The target is an antibiotic biosynthesis monooxygenase from Thermodesulfobacteriota, or possibly one domain of it.

Target sequence: MGKIAVVATMIAKPGKEDALKQELLGLIEPSRADEGCLKYHLHQDQADPTVFVFYENWESKELLDAHLAQPHLKAFGEKAGELLAEPFGVRILDILA

Starting nanobody, numbered sequentially along the chain: QVQLQESGGGLVQAGGSLRLSCAASGNTSNIQYMGWYRQAPGKERELVAGISLGIYTEYADSVKGRFTISRDNAKNTVYLQMNSLKPEDTAVYYCAVIEYYEPGRGREYDYWGQGTQVTVSS

Predicted starting complex, target first:
């Protein structure tokens, strides 16, 4: 009944780390403006610079789904094949504490 | 408990087109990745195309520019539009899904369809 956490993991192709970082940073402002976005934070793994992780909170699964259909996500999707080594993963979580 | 049903295969002449469908039924709320594989006689099953969350798509090099994968989330159905077909595309085409895709661990498919035959004649 409502709020969820999301962990999304993306792995850049070798040599594409900085290009992916710039594209993902470009998602921050538009995603935070999407209805239902409560937190939207991008991280880069300290040991493996190809690994990027989003920590997110959303008011509901439905608003997360609407966010994933927004033009800024579609625009990222058009570039994703050149930047990502493999499909990204999304883990949707109940908030327990 | 997801069941996958492929359709749309058949016999077509080289240069022709087909559209494959894979309808998912059962507990479908958590499907993150859907892919098409094919297997020709005497060959290993190979990835043709995949789609994740309607955002990320990937294609085998041999089909880029000719095949297009898409997904209708409301119908839990993935499509493969196959244009400019070649005899080398002849194979059984399988739909497969992953409920949760975990980067770095490879593609561990949770469910497979029964397959649909595509035959491309010269």
């Amino acid at each position: 009944m409502g709020k969820i956490a999301v962990v999304a993991t993306m792995i850049a192709k070798p040599g594409k780390e900085d290009a992916l970082k710039q594209e993902l940073l470009g998602l921050i402002e538009p995603s935070r403006a999407d209805e239902g976005c409560l937190k939207y934070h991008l991280h880069q793994d300290q040991a493996d610079p190809t690994v990027f992780v989003f920590y997110e909170n959303w008011e509901s699964k439905e608003l997360l789904d609407a966010h994933l259909a927004q033009p800024h996500l579609k625009a990222f999707g058009e570039k994703a094949g050149e930047l990502l080594a493999e499909p990204f993963g999304v883990r949707i979580l109940d908030i327990l504490a | 408990q997801v069941q996958l049903q492929e359709s749309g295969g058949g016999l077509v002449q080289a240069g022709g087109s087909l559209r494959l469908s894979c309808a998912a039924s059962g507990n479908t709320s958590n499907i993150q990745y859907m892919g098409w594989y094919r297997q020709a006689p005497g060959k290993e099953r190979e990835l043709v195309a995949g789609i994740s969350l309607g955002i990320y798509t990937e294609y085998a090099d041999s089909v880029k520019g000719r095949f297009t994968i898409s997904r209708d989330n409301a119908k839990n159905t993935v499509y493969l539009q196959m244009n400019s077909l070649k005899p080398e595309d002849t194979a059984v085409y399988y739909c497969a899904v992953i409920e949760y895709y975990e980067p770095g661990r490879g593609r561990e498919y949770d469910y497979w369809g029964q397959g649909t035959q595509v035959t491309v004649s010269s």

All structures here are computed, and every verdict on binding rests on a prediction rather than a measurement.

## Mutant 1

Changing Y to F at position 100 and P to F at 103, both in CDR3, is predicted to weaken binding. Y100 lies against target V90 and R91, whereas F100 only grazes R91. F103 keeps target T9 and I11 but loses the proline's contact with F88 and G89.

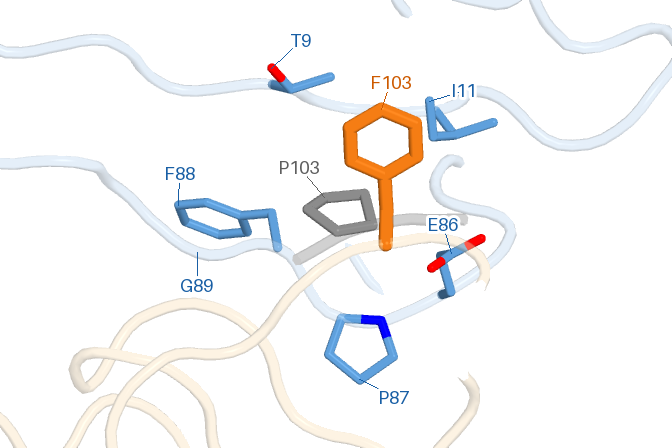
P to F at 103 near target T9 and I11, with the old side chain gray, the new one orange and target residues blue. Only one of the repeated predictions is pictured each time, with dashes for its possible hydrogen bonds; a bond that most other predictions lack is treated as absent in the text.

## Mutant 2

Predicted binding weakens with Q to N at position 32 (CDR1), Y to F at 56 (CDR2) and R to D at 107 (CDR3). Positions 32 and 56 keep their partners, but D107 gives up the arginine's packing on target P87. That loss may matter, as may the missing hydroxyl at 56.

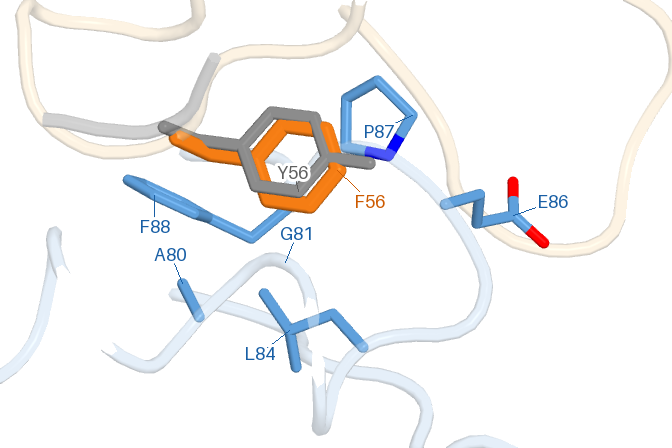
Y to F at 56, with target A80, L84 and F88.

## Mutant 3

I to T at position 55 with R to I at 107 is predicted to weaken binding sharply. The mutant finds no reliable docked position. CDR2's I55 normally nestles among target L68, L73 and F88, a greasy patch that probably suits a small, polar threonine poorly.

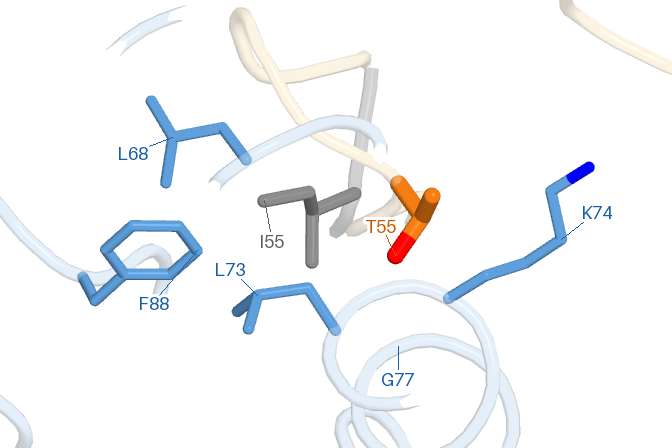
I to T at 55, overlaid on the earlier design's pose, with target L68, L73 and F88.

## Mutant 4

Changing P to A at position 103 and R to A at 107 leaves predicted binding about level. A103 still reaches target T9 and I11, while A107 loses P87. Neither original side chain looks essential, although new contacts from binder S52 and Y101 to target F88 may compensate. The starting sequence remains the working design.

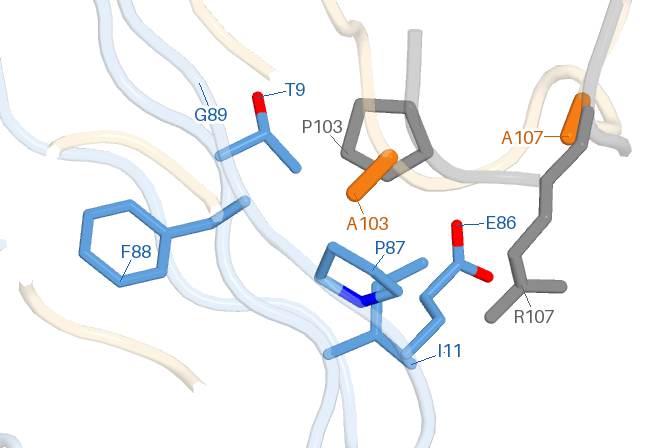
P to A at 103 and R to A at 107, with target T9, I11 and P87.

## Mutant 5

Y to W at position 56 plus Y to F at 100 is expected to weaken binding. W56 covers the same target residues as tyrosine: A80, L84 and E86 through F88. F100 again makes only glancing contact, now with target V90, suggesting that the hydroxyl helps seat this ring.

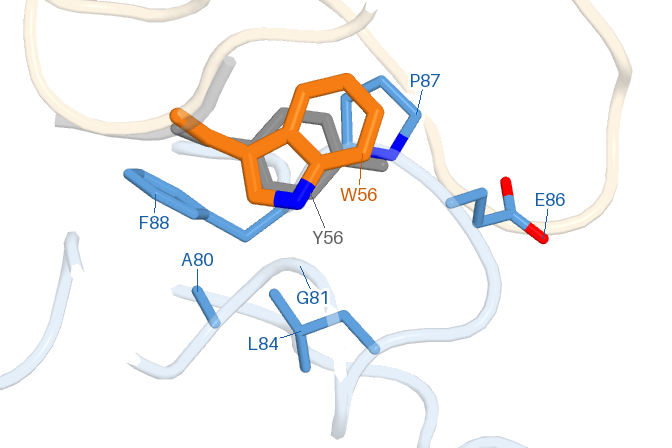
Y to W at 56, with target A80, L84 and P87.

## Mutant 6

With Y to T at position 33 and G to R at 104, the prediction is weaker binding. R104 keeps the backbone hydrogen bond to target E86 and adds packing on I11, a salt bridge to D48 and a hydrogen bond to T50. However, T33 in CDR1 no longer reaches target P87, and losing that ring may outweigh the gains.

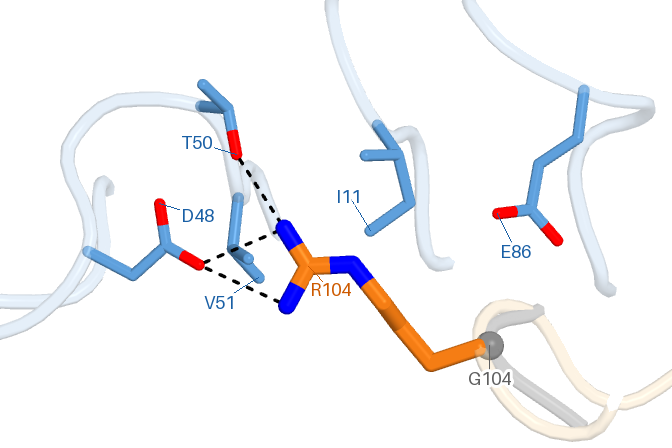
G to R at 104, with target I11, D48 and T50.

## Mutant 7

S to D at position 29, L to F at 53 and Y to F at 101 make little difference to predicted binding. D29 in CDR1 has no lasting target contact, and F53 in CDR2 takes over the leucine's packing on target F88 and V90. F101 in CDR3 trades a hydrogen bond to target E86 for packing against it.

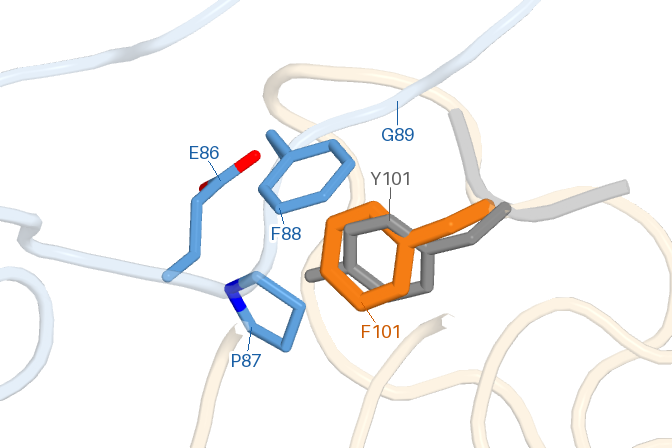
Y to F at 101, with target E86 and P87.

## Mutant 8

Combining S to D at position 29, Q to N at 32 and R to Y at 107 is predicted to strengthen binding. D29 brushes target K61, N32 preserves the hydrogen bond to the backbone of target V90, and Y107 rests on target P87. Binder I55 also gains target F76. Aromatic rings pack well on proline, so Y107 is a plausible contributor, but no change is isolated. All three enter the working design.

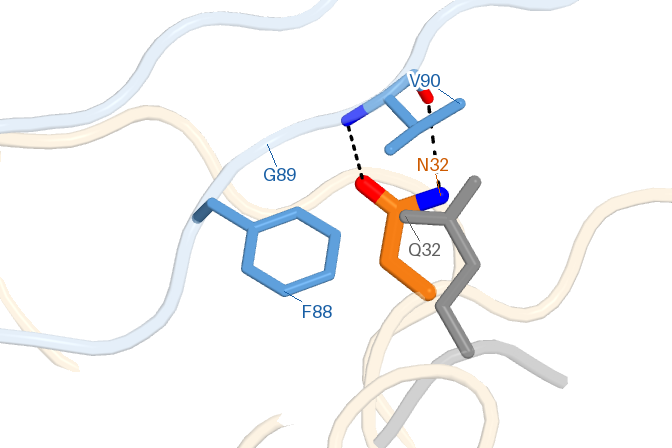
Q to N at 32, with target G89 and V90.

## Mutant 9

D to Q at position 29 and P to N at 103 weaken binding in the prediction. Q29, like the aspartate, only skims target K61. N103 adds hydrogen bonds to target E86 and the backbone of P87 and G89, but packing slips at binder N32, S52 and Y101. The new bonds may not repay the cost of burying an amide.

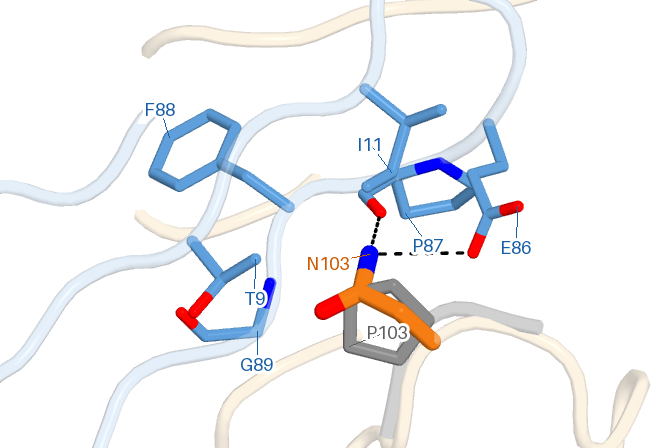
P to N at 103, with target E86, P87 and G89.

## Mutant 10

Changing D to E at position 29, N to G at 32 and Y to D at 100 is predicted to weaken binding greatly. E29 drifts from target K61 to a light touch on I92. G32 loses both its hydrogen bond and its packing at target V90, and D100 hardly reaches R91. The likely cost is letting go of this strand at two points.

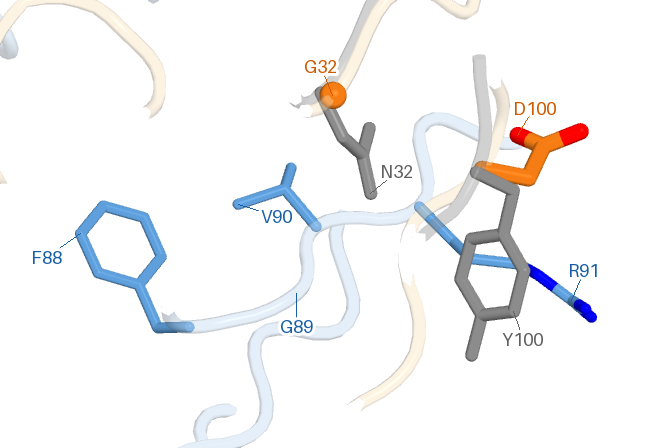
Y to D at 100 and N to G at 32, with target V90 and R91.

## Mutant 11

N to I at position 30 and N to V at 32, both in CDR1, give weaker predicted binding. Position 30 loses only a faint contact with target I92. The likelier culprit is V32, whose side chain cannot hydrogen bond to the backbone of target V90 as glutamine and asparagine do.

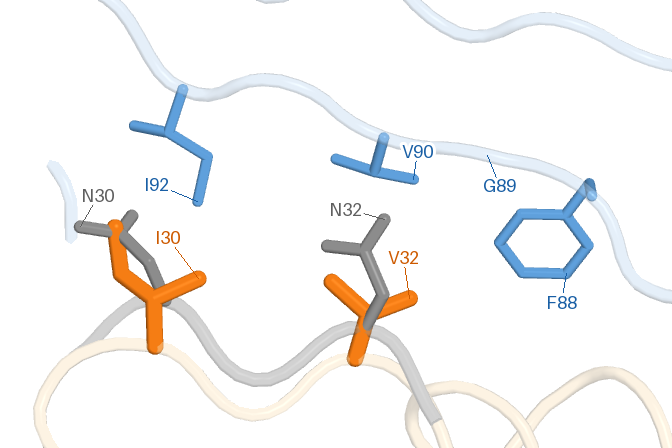
N to V at 32 and N to I at 30, with target V90 and I92.

## Mutant 12

I to M at position 55 alongside Y to D at 100 brings a steep fall in predicted binding. M55 stays in the hydrophobic patch but misses target F76. D100 forms a salt bridge with target R91 yet abandons V90, so charge pairing seems a poor substitute for the ring.

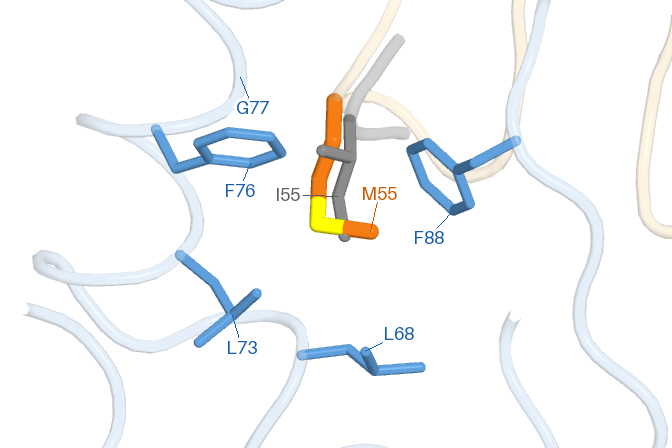
I to M at 55, with target L68, L73 and F76.

## Mutant 13

Binding is expected to be much weaker with S to W at position 52 and P to I at 103. W52 in CDR2 spreads from target F88 onto P87, and I103 swaps target G89 for E86 and F88. Meanwhile binder Y33, I55 and Y56 lose target P87, F76 and L84 respectively, as though the added bulk displaces them.

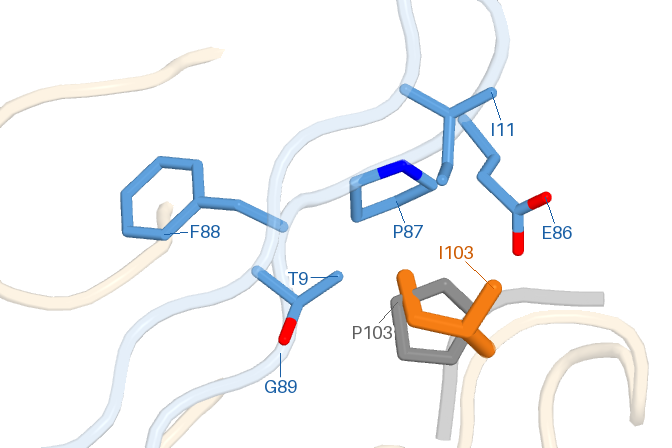
P to I at 103, with target T9, I11 and F88.

## Mutant 14

L to M at position 53 with G to K at 104 is predicted to strengthen binding. M53 keeps target F88 and V90. K104 retains the backbone hydrogen bond to target E86, lays its chain on I11 and forms a salt bridge with D48. Arginine does much the same in mutant 6, which hints that losing Y33 is the trouble there. Both changes join the working design.

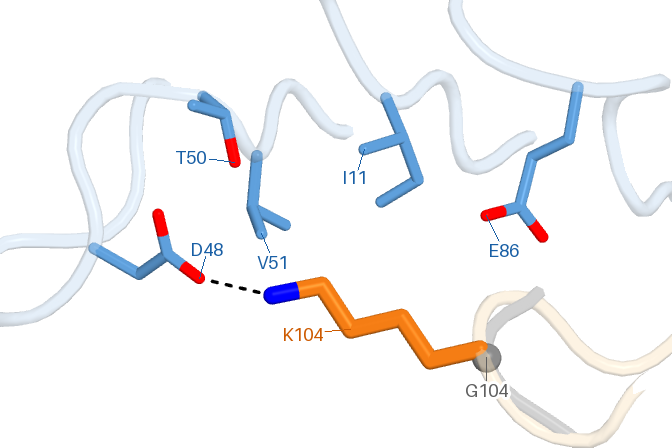
G to K at 104, with target I11, D48 and E86.

## Mutant 15

Changing K to Y at position 104 and Y to F at 107 weakens predicted binding substantially. F107 still sits on target P87, and Y104 keeps target I11 and E86, but the salt bridge to D48 is gone. That supports a role for the positive charge, though binder N32 and Y100 also lose their packing on target V90.

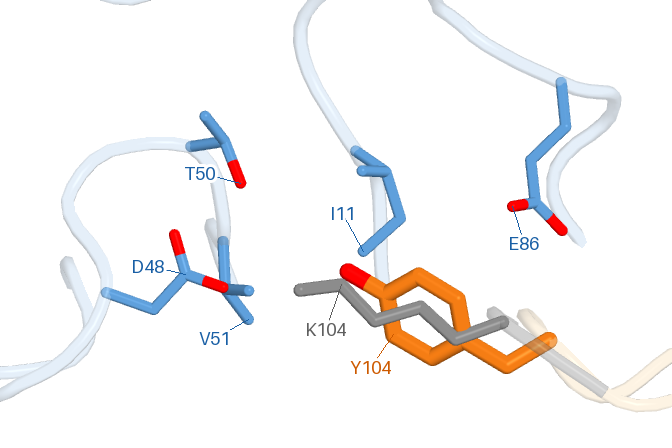
K to Y at 104, with target I11 and D48.

## Mutant 16

M to F at position 53 and Y to F at 101 are predicted to strengthen binding. F53 holds target F88 and V90, while F101 stays on target E86 and P87 but loses F88 and the hydrogen bond to E86. The contacts do not explain the gain. The same two phenylalanines appear in the neutral mutant 7, so context seems to matter. The working design takes both.

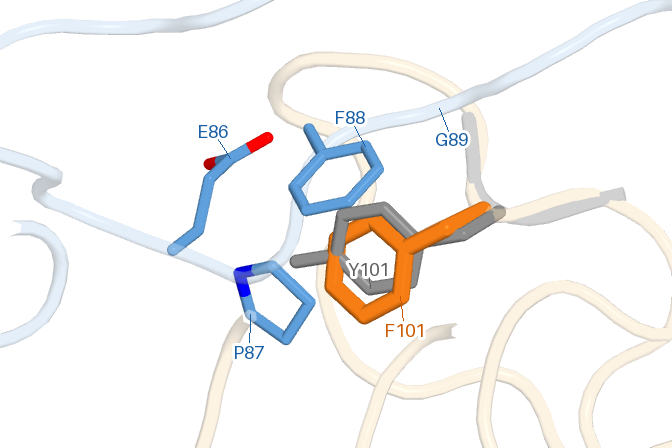
Y to F at 101, with target E86, P87 and F88.

## Mutant 17

A large loss of predicted binding follows Y to F at position 33, Y to R at 100 and F to V at 101. F33 keeps target P87, and V101 shifts off target E86 toward F88 and G89. R100 leaves target G89 and V90 and puts its positive charge beside R91, where repulsion is likely.

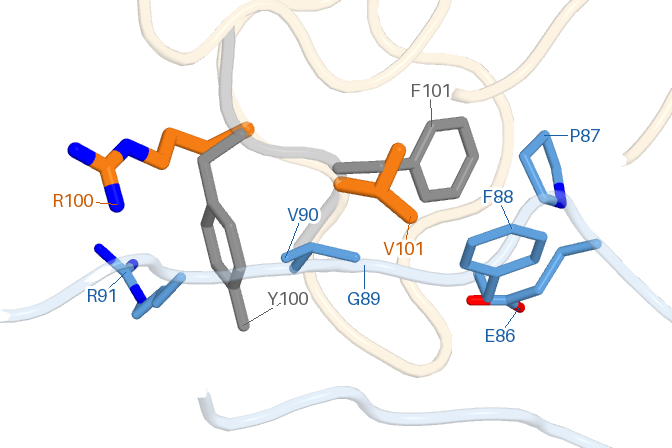
F to V at 101 and Y to R at 100, with target P87, V90 and R91.

## Mutant 18

S to A at position 52, Y to T at 56 and Y to E at 100 are predicted to weaken binding severely. No dependable model of the complex emerges, so there are no new contacts to read. Removing both tyrosines probably strips away too much packing surface.

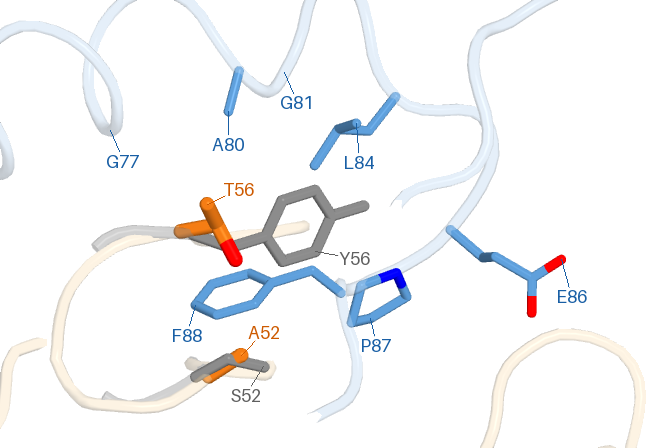
Y to T at 56 and S to A at 52, with target A80, L84 and F88.

## Mutant 19

With D to S at position 29, I to F at 55 and F to Y at 101, predicted binding is far weaker. S29 stays peripheral, and Y101 regains its hydrogen bond to target E86. F55 keeps target L68 and L73 but trades F76 and F88 for G77, suggesting that a ring fits this pocket badly.

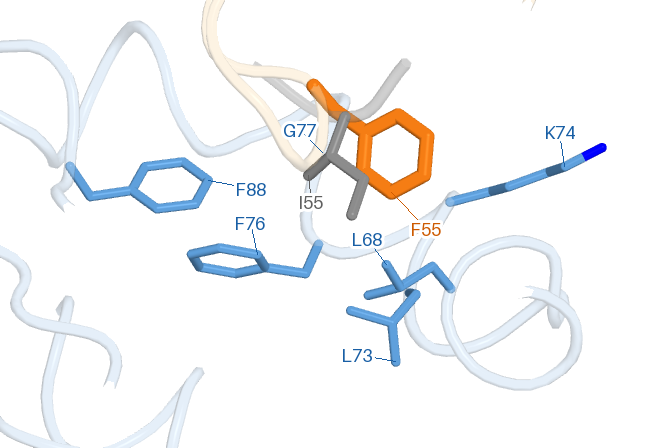
I to F at 55, with target L73, F76, G77 and F88.

## What the target wants

The best design overall is mutant 16, which carries D29, N32, F53, F101, K104 and Y107 and is predicted to bind far more strongly than the start.

Final sequence: QVQLQESGGGLVQAGGSLRLSCAASGNTDNINYMGWYRQAPGKERELVAGISFGIYTEYADSVKGRFTISRDNAKNTVYLQMNSLKPEDTAVYYCAVIEYFEPKRGYEYDYWGQGTQVTVSS

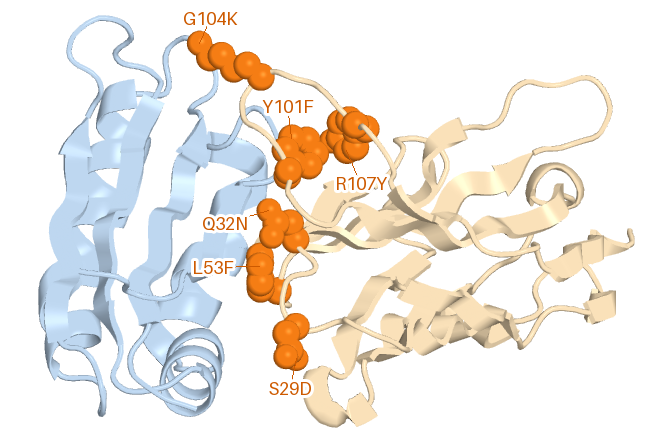
The final complex, with the target pale blue, the binder pale orange and side chains that differ from the start as orange spheres.

The predictions favor covering the target's stretch from E86 to R91 with aromatic rings: binder Y33, F101 and Y107 on P87, F53 on F88 and V90, Y56 reaching across to A80 and L84, and Y100 along G89 to R91. Binder position 55 favors isoleucine against target L68, L73, F76 and F88. The favored polar anchors are an amide at binder 32 for the backbone of target V90, and a lysine at binder 104 for target D48.

The predictions argue against replacing binder I55, Y56 or Y100, removing the ring at 33, or adding bulk at 52 and 103, where serine and proline (or alanine at 103) fit. Because every mutant combines changes, these preferences are inferences, firmest where different substitutions fare alike, as at 55, 56 and 100.